Side-chain recognition of a MerR family regulator by a minibinder

The target, a MerR family transcriptional regulator from Nitrospirota or possibly one domain of it, had this sequence: MEDSIPKQLGPKEICGLLNLSHRQLDYWVLIGVVRPILEPHGKKVFKRFTDDDFYFLKEVKALTDEGFLVSKAAQKVRESWSKRIRQNGQEESAK

The starting design, a 64-residue minibinder, had this one: SEEDDYRPMTPADLKEIKQIIYRDVVMEVKEQNGEADPEAVQREYERRLAAYLEMVAEEEEEED

Modelled complex:
């Protein structure tokens, strides 16, 4: 458990790192590109993004900068990550 | 900081998000249906804009 405390990023940090506006990030969350952790505090809801969310958004941003639809970009990134996970599991089993 | 994360939406912000949603809806409708039917675009645009504004209102929480 010594290195497994996950980092969580706020919307401001995500926007700064990826050069997104807060309005654009909020819209991508609305349409389901990523599902950040939602933590209610009374009437407010805070969004917290993991490191995996950051990398996912980064890859999606790169594809949308090339002209892809955001939903298509998200699907493509999600499929790519799924393939890497399956391949890693098969290699470990072969030992 | 807490004061930077949530600020009231300005008229310029509203114009920006409308443009973002509209462009995304046009592209998505065209991809799904082969063409950007104006009525389908307008209906989906209005639906997403309303949902967006509801989300922002919950984050903003009125002070009036």
């Amino acid at each position: 458990m010594e290195d497994s405390i996950p980092k969580q990023l706020g919307p401001k940090e995500i926007c700064g790192l990826l050069n997104l506006s807060h309005r654009q990030l909020d819209y991508w969350v609305l349409i389901g590109v990523v599902r950040p952790i939602l933590e209610p505090h009374g009437k407010k809801v805070f969004k917290r993004f993991t490191d995996d969310d950051f990398y996912f958004l980064k890859e999606v941003k790169a594809l949308t900068d090339e002209g892809f639809l955001v939903s298509k970009a998200a699907q493509k990134v999600r499929e790519s990550w799924s393939k890497r996970i399956r391949q890693n599991g098969q290699e470990e089993s072969a030992k | 900081s807490e004061e930077d994360d949530y600020r009231p939406m300005t008229p310029a912000d509203l114009k920006e998000i409308k443009q973002i949603i509209y462009r995304d809806v046009v592209m998505e409708v065209k991809e799904q249906n082969g063409e950007a039917d104006p009525e389908a675009v307008q209906r989906e645009y209005e639906r997403r804009l309303a949902a967006y504004l509801e989300m922002v209102a919950e984050e903003e929480e009125e002070e009036d």

The site centered on the target's helical residues Arg23, Gln24, Asp26, Tyr27 and Leu30, flanked by Lys12, Leu69, Lys72 and a strand bearing Phe46 and Lys47. The binder met it with an N-terminal loop and two helices. All structures and outcomes described here were computed, not measured. Each candidate was compared with its parent, the best design up to that point, beginning with the starting design.

The first candidate combined R7N and D13Y. The binder's Arg7 had lain near the like charge of the target's Arg23, with which Asp13 formed a salt bridge. The predicted result was a worse binder. No reliable pose emerged, but losing the bridge may have outweighed any relief of repulsion.

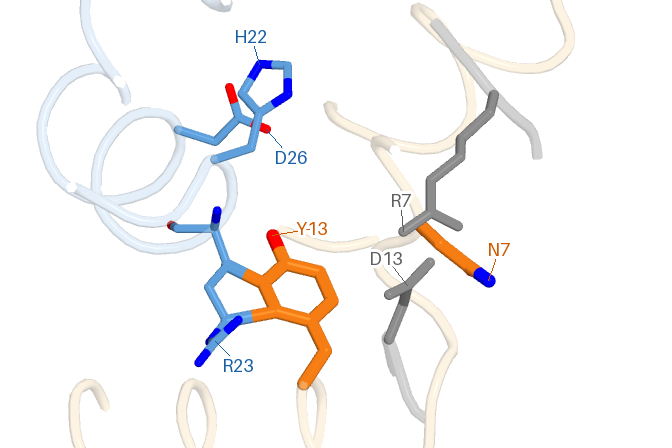
R7N and D13Y near the target's His22, Arg23 and Asp26, with old side chains gray, new ones orange and target residues blue. Each close-up shows one of several predicted models, with close polar atoms joined by dashes; the discussion ignores those that don't recur across predictions.

E16N and I21F replaced a hydrogen-bond partner of the target's Ser21 and a side chain resting against its Tyr27. Predicted engagement of the target waned sharply. The binder could not be placed with confidence; a shorter polar group might miss the serine, and a phenyl ring might crowd the tyrosine.

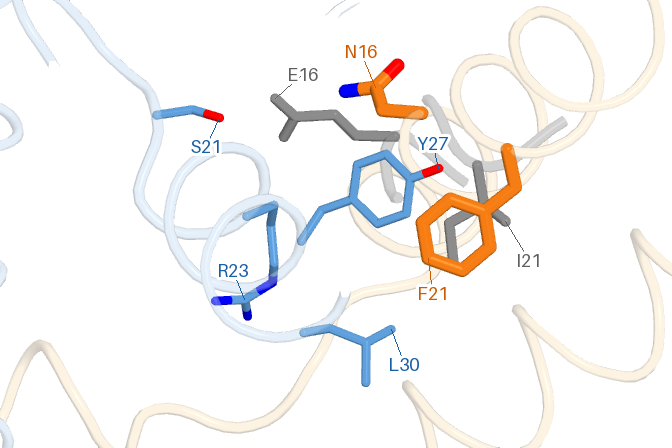
E16N and I21F with the target's Ser21, Arg23, Tyr27 and Leu30.

D13L and E16M exchanged the acidic partners of the target's Arg23 and Ser21 for nonpolar residues. Carrying them, the binder was predicted to bind far worse than the parent. Its pose was uncertain, though neither replacement could offer a carboxylate's polar bonding.

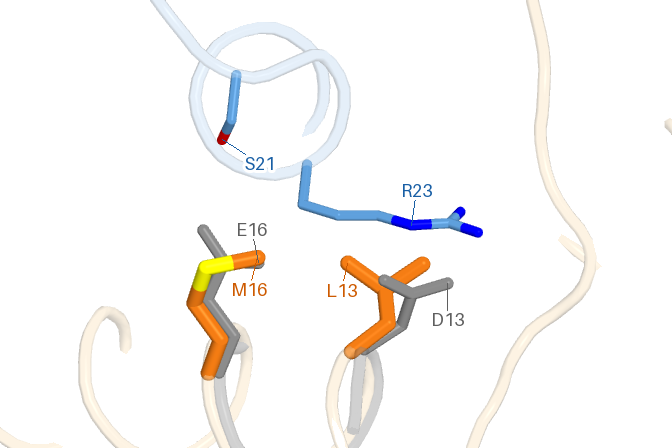
D13L and E16M overlaid on the parent's pose, beside the target's Ser21 and Arg23.

D4Y and Y52F altered a loop aspartate paired with the target's Lys12 and a second-helix tyrosine lying against its Asp26, Tyr27 and Leu30. With both installed, the design proved a superior binder in the prediction and became the parent. The binder's Tyr4 lay against the target's Lys12 and Cys15, while Phe52 kept the tyrosine's contacts and added Arg23. Broader nonpolar contact probably repaid the lost salt bridge, though neither mutation was tested alone.

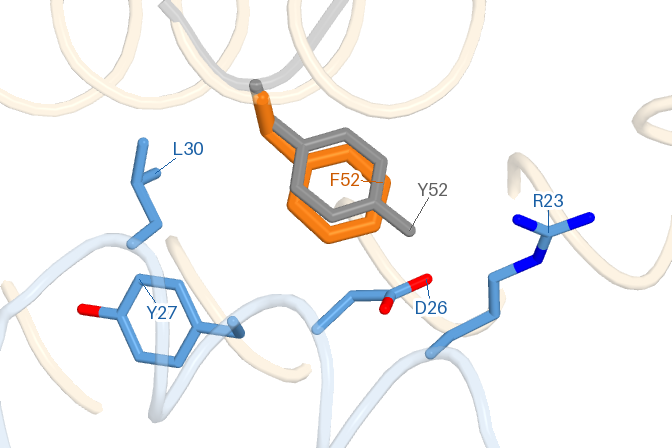
Y52F among the target's Arg23, Asp26, Tyr27 and Leu30.

Next came E2P and M9F. The binder's Glu2 had no stable partner, and Met9 leaned on the target's Arg23. Introducing them improved predicted binding, and both were carried forward. Pro2 remained free, Phe9 kept the arginine contact, and the binder's Tyr6 reached the target's Lys44. An aromatic face suits arginine's flat, charged group, and proline may have steadied the loop; either could have contributed.

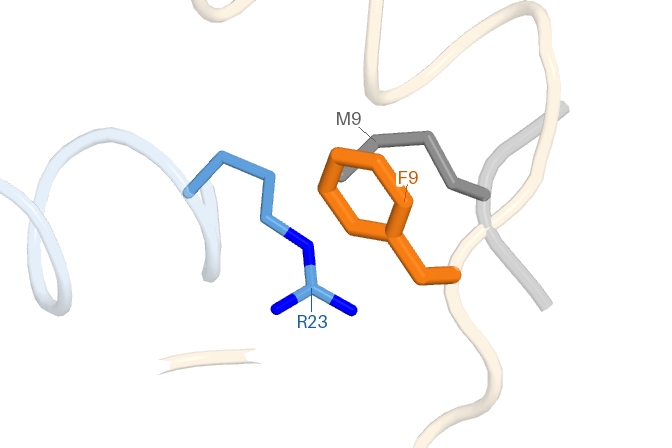
M9F beside the target's Arg23.

D13P and E62S changed the binder's salt-bridge partner for the target's Arg23 and a glutamate without lasting contacts. The prediction was a much worse binder. Ser62 reached the target's Lys44, but Pro13 made no steady contact, and the pose shifted, breaking hydrogen bonds to the target's Arg23 and Ser21. Proline probably both removed an anchor and disturbed the first helix.

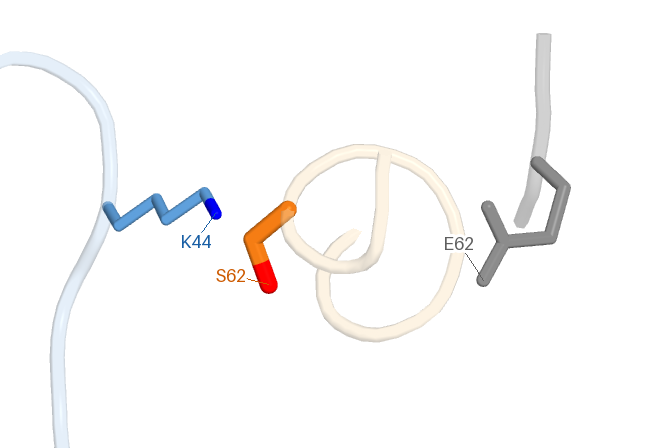
E62S near the target's Lys44, with the parent overlaid on the new pose.

D5S and D13N neutralized two binder aspartates. Asp5 had touched the target's Pro11 and paired with its Arg48, while Asp13 paired with its Arg23. Modelled engagement fell steeply, and no dependable pose was found. Asparagine nearly matches aspartate in shape, which hinted that charge mattered at position 13, although D5S confounded the comparison.

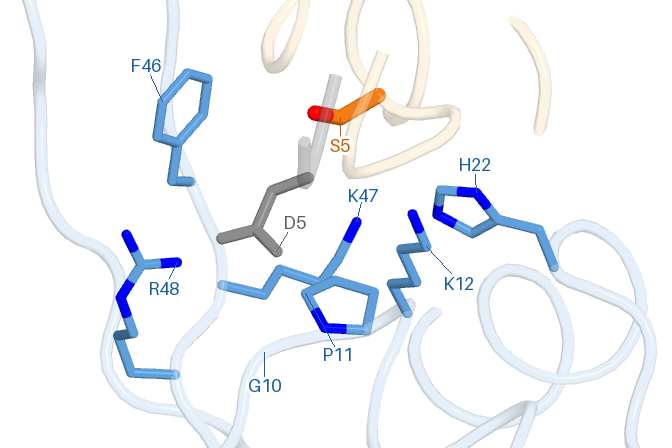
D5S overlaid on the parent's pose, near the target's Pro11, Lys12 and Arg48.

I17L and E61D were conservative mutations. The binder's Ile17 had nestled against the target's Arg23 and Tyr27, whereas Glu61 only grazed its Lys44. This variant was expected to bind far worse than the parent. Without a trustworthy pose the cause stayed open, but isoleucine's particular branching may have mattered.

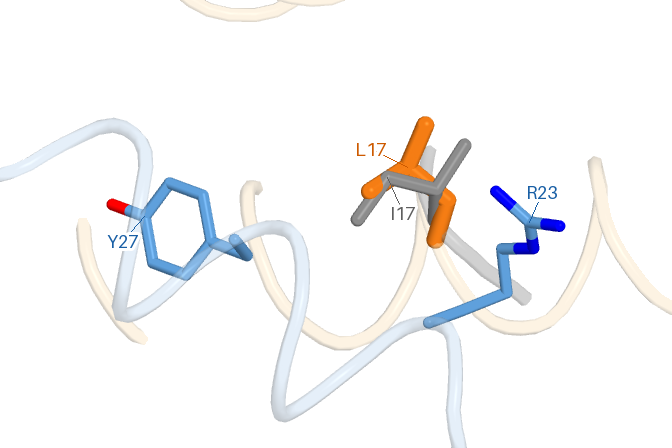
I17L beside the target's Arg23 and Tyr27.

D5E and E28K lengthened the aspartate that met the target's Pro11 and Arg48, and reversed the charge of a glutamate lying against its Leu69. The computed outcome was a markedly inferior binder. Glu5 touched the target's Lys12 instead, Lys28 hydrogen-bonded to its Ser71, and the backbone of the binder's Arg7 lost a hydrogen bond to its Arg23. Negative charge alone seemed insufficient to preserve the loop's fit at position 5.

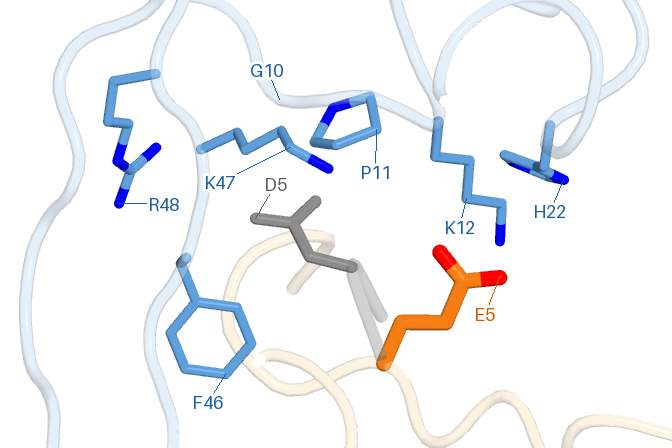
D5E near the target's Pro11, Lys12 and Arg48.

A51I and E59K lay in the second helix, where Ala51 touched the target's Leu30 and Glu59 paired with its Lys47, close to its acidic Asp26. Introducing them brought a large decline in predicted binding. Ile51 still met the leucine, but Lys59 faced the lysine's like charge, and the binder's Arg7 again lost its backbone bond. Turning attraction into repulsion was a plausible cause.

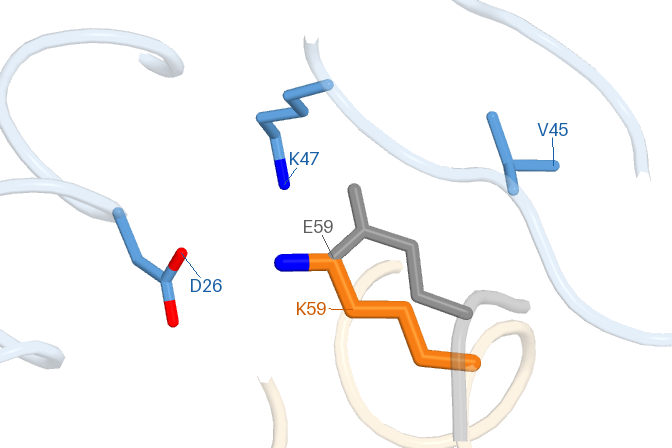
E59K with the target's Asp26, Val45 and Lys47.

D13N and I17V removed the charge paired with the target's Arg23 and shortened the isoleucine touching its Arg23 and Tyr27. The calculation gave a far worse binder, with no credible pose. Valine retains isoleucine's branching but fills less space, so both packing and charge pairing may have suffered.

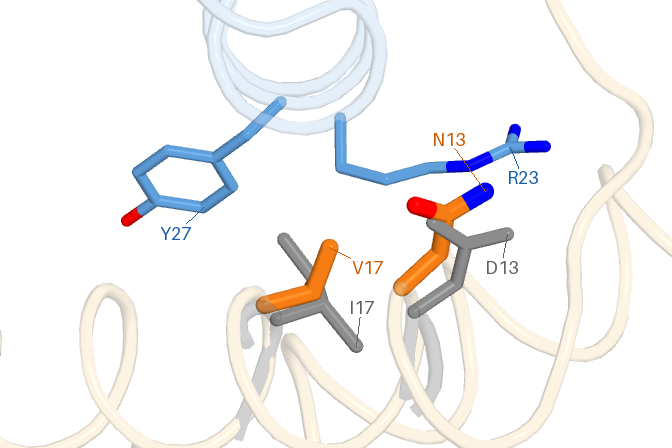
D13N and I17V overlaid on the parent's pose, beside the target's Arg23 and Tyr27.

E3Y and E62A replaced two binder glutamates, neither in steady contact with the target. Predicted engagement intensified, and this candidate became the parent. Tyr3 spread across the target's Gln8, Leu9, Gly10, Phe46 and Arg48, and formed a backbone-to-backbone hydrogen bond with its Lys47. Ala62 met the target's Lys43 and Lys44, while the binder's Ser1 and Tyr4 reached the target's Phe46. The gain probably reflected the loop settling along the target's strand, although the mutations were not separated.

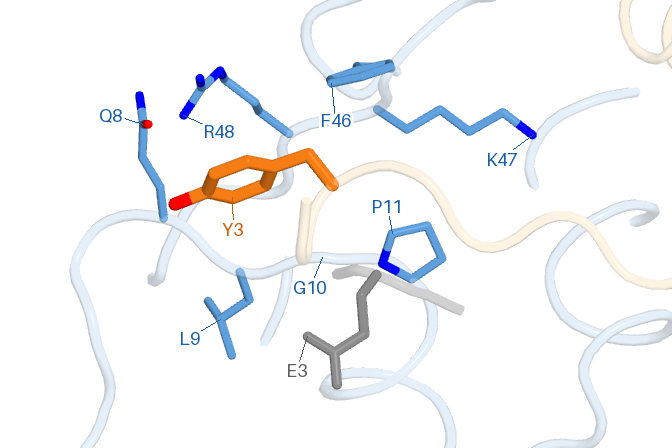
E3Y near the target's Gln8, Leu9, Gly10, Phe46, Lys47 and Arg48, with the earlier binder overlaid on the new pose.

D5E and F9K changed the loop residues resting on the target's Pro11 and Arg23, respectively. Carrying them, the binder was modelled as binding far worse than the parent. Glu5 had no lasting partner, and Lys9 put a positive charge beside the arginine. The pose shifted and the binder's Tyr3 left the target's Gln8 and Phe46, consistent with repulsion and a poorly fitting loop.

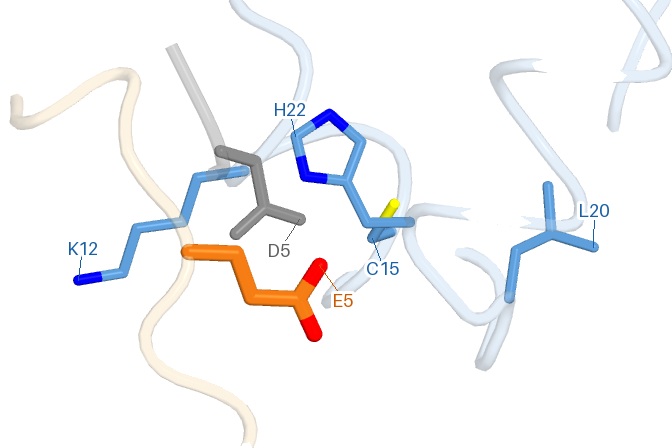
D5E near the target's Lys12, Cys15, Leu20 and His22, with the parent overlaid on the new pose.

R7T and E63A followed. The binder's Arg7 had touched the target's His22 and bonded through its backbone to Arg23; Glu63 formed a salt bridge with the target's Lys44. With these installed, the binder was predicted to be inferior. Thr7 preserved the arginine's contacts, but the bridge vanished, as did the backbone bond from the binder's Tyr3. Weaker attachment to the strand was a likely explanation.

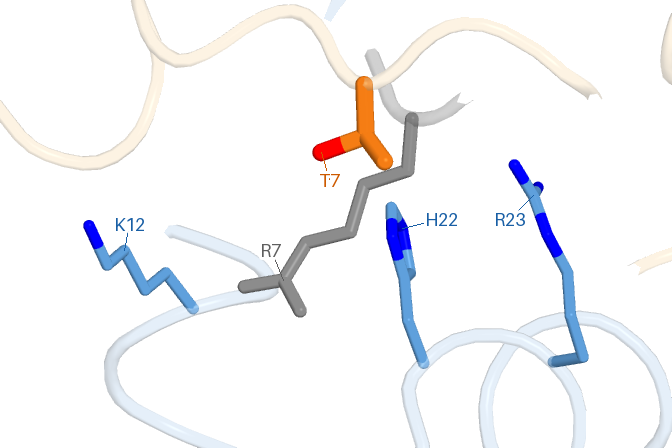
R7T with the target's Lys12, His22 and Arg23.

D5F and E28M placed nonpolar residues where acids had touched the target's Pro11 and Leu69. Predicted binding declined greatly. Met28 kept the leucine contact, but Phe5 found no stable partner, and the binder's Tyr3 lost the target's Gln8 and Leu9. The bulky ring may have unsettled the loop.

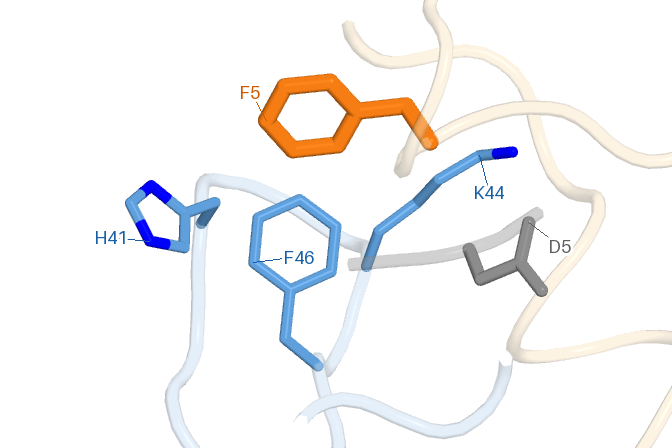
D5F near the target's His41, Lys44 and Phe46, with the parent overlaid on the new pose.

P8A and E28S altered a proline whose backbone bonded to the target's Arg23 and the glutamate against its Leu69. The predicted result was a worse binder. Ala8 retained the bond, Ser28 only brushed the leucine, and the binder's Tyr3 slipped from the target's Gly10 and Phe46. Greater loop flexibility or thinner packing could have been responsible.

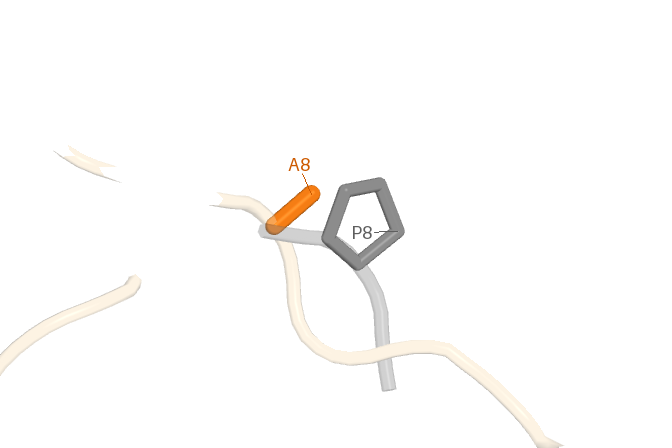
P8A, with no target residue near enough to be drawn.

R7M and M55N replaced the arginine adjoining the target's His22 and Arg23 and a methionine against its Asp26. Computed engagement waned substantially. Met7 kept the arginine's contacts, Asn55 merely skimmed the target's Leu30, and the binder's Tyr3 lost the target's Leu9 and Gly10. Less second-helix packing may have contributed, but the local contacts did not explain so large a drop.

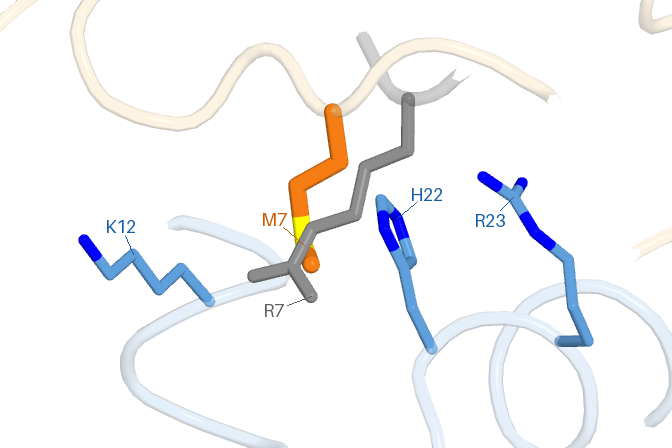
R7M with the target's Lys12, His22 and Arg23.

The best design overall carried E2P, E3Y, D4Y, M9F, Y52F and E62A. It had a confidently modelled interface and was predicted to bind far better than the starting design. Its sequence was: SPYYDYRPFTPADLKEIKQIIYRDVVMEVKEQNGEADPEAVQREYERRLAAFLEMVAEEEEAED

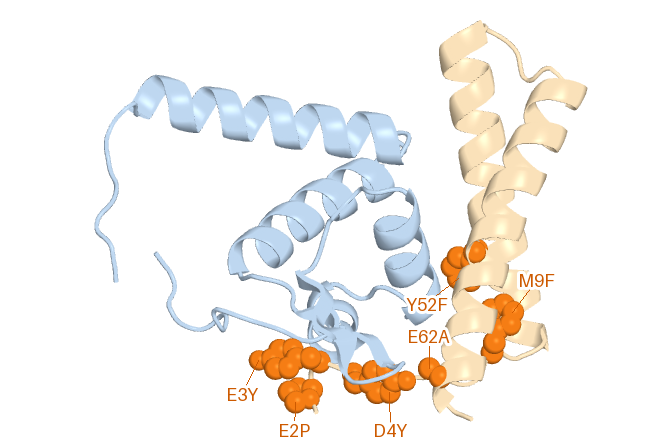
The final complex, with the target pale blue, the binder pale orange and side chains differing from the start as orange spheres.

Because mutations came in pairs, the preferences at single positions remained inferences. Around the target's Arg23, the predictions favored an acidic Asp13 and aromatic Phe9 and Phe52 on the binder. Around its Tyr27, they favored the binder's isoleucines at 17, 20 and 21, with hydrogen bonds from Asp24 and the binder's own Arg48. Glu16 served the target's Ser21, and Ala51 and Met55 lay against its Leu30 and Asp26. Along the target's strand, the preferred binder offered tyrosines at 3 and 4, a small residue at 62 and an acid at 63, with Asp5, Arg7 and Pro8 retained in the loop.

The predictions argued against replacing the binder's Asp5 or Asp13, reshaping its Ile17, or placing lysine at 9 or 59, next to the target's positive charges. They favored added aromatic contact that left the charge pairing with the target's Arg23 intact.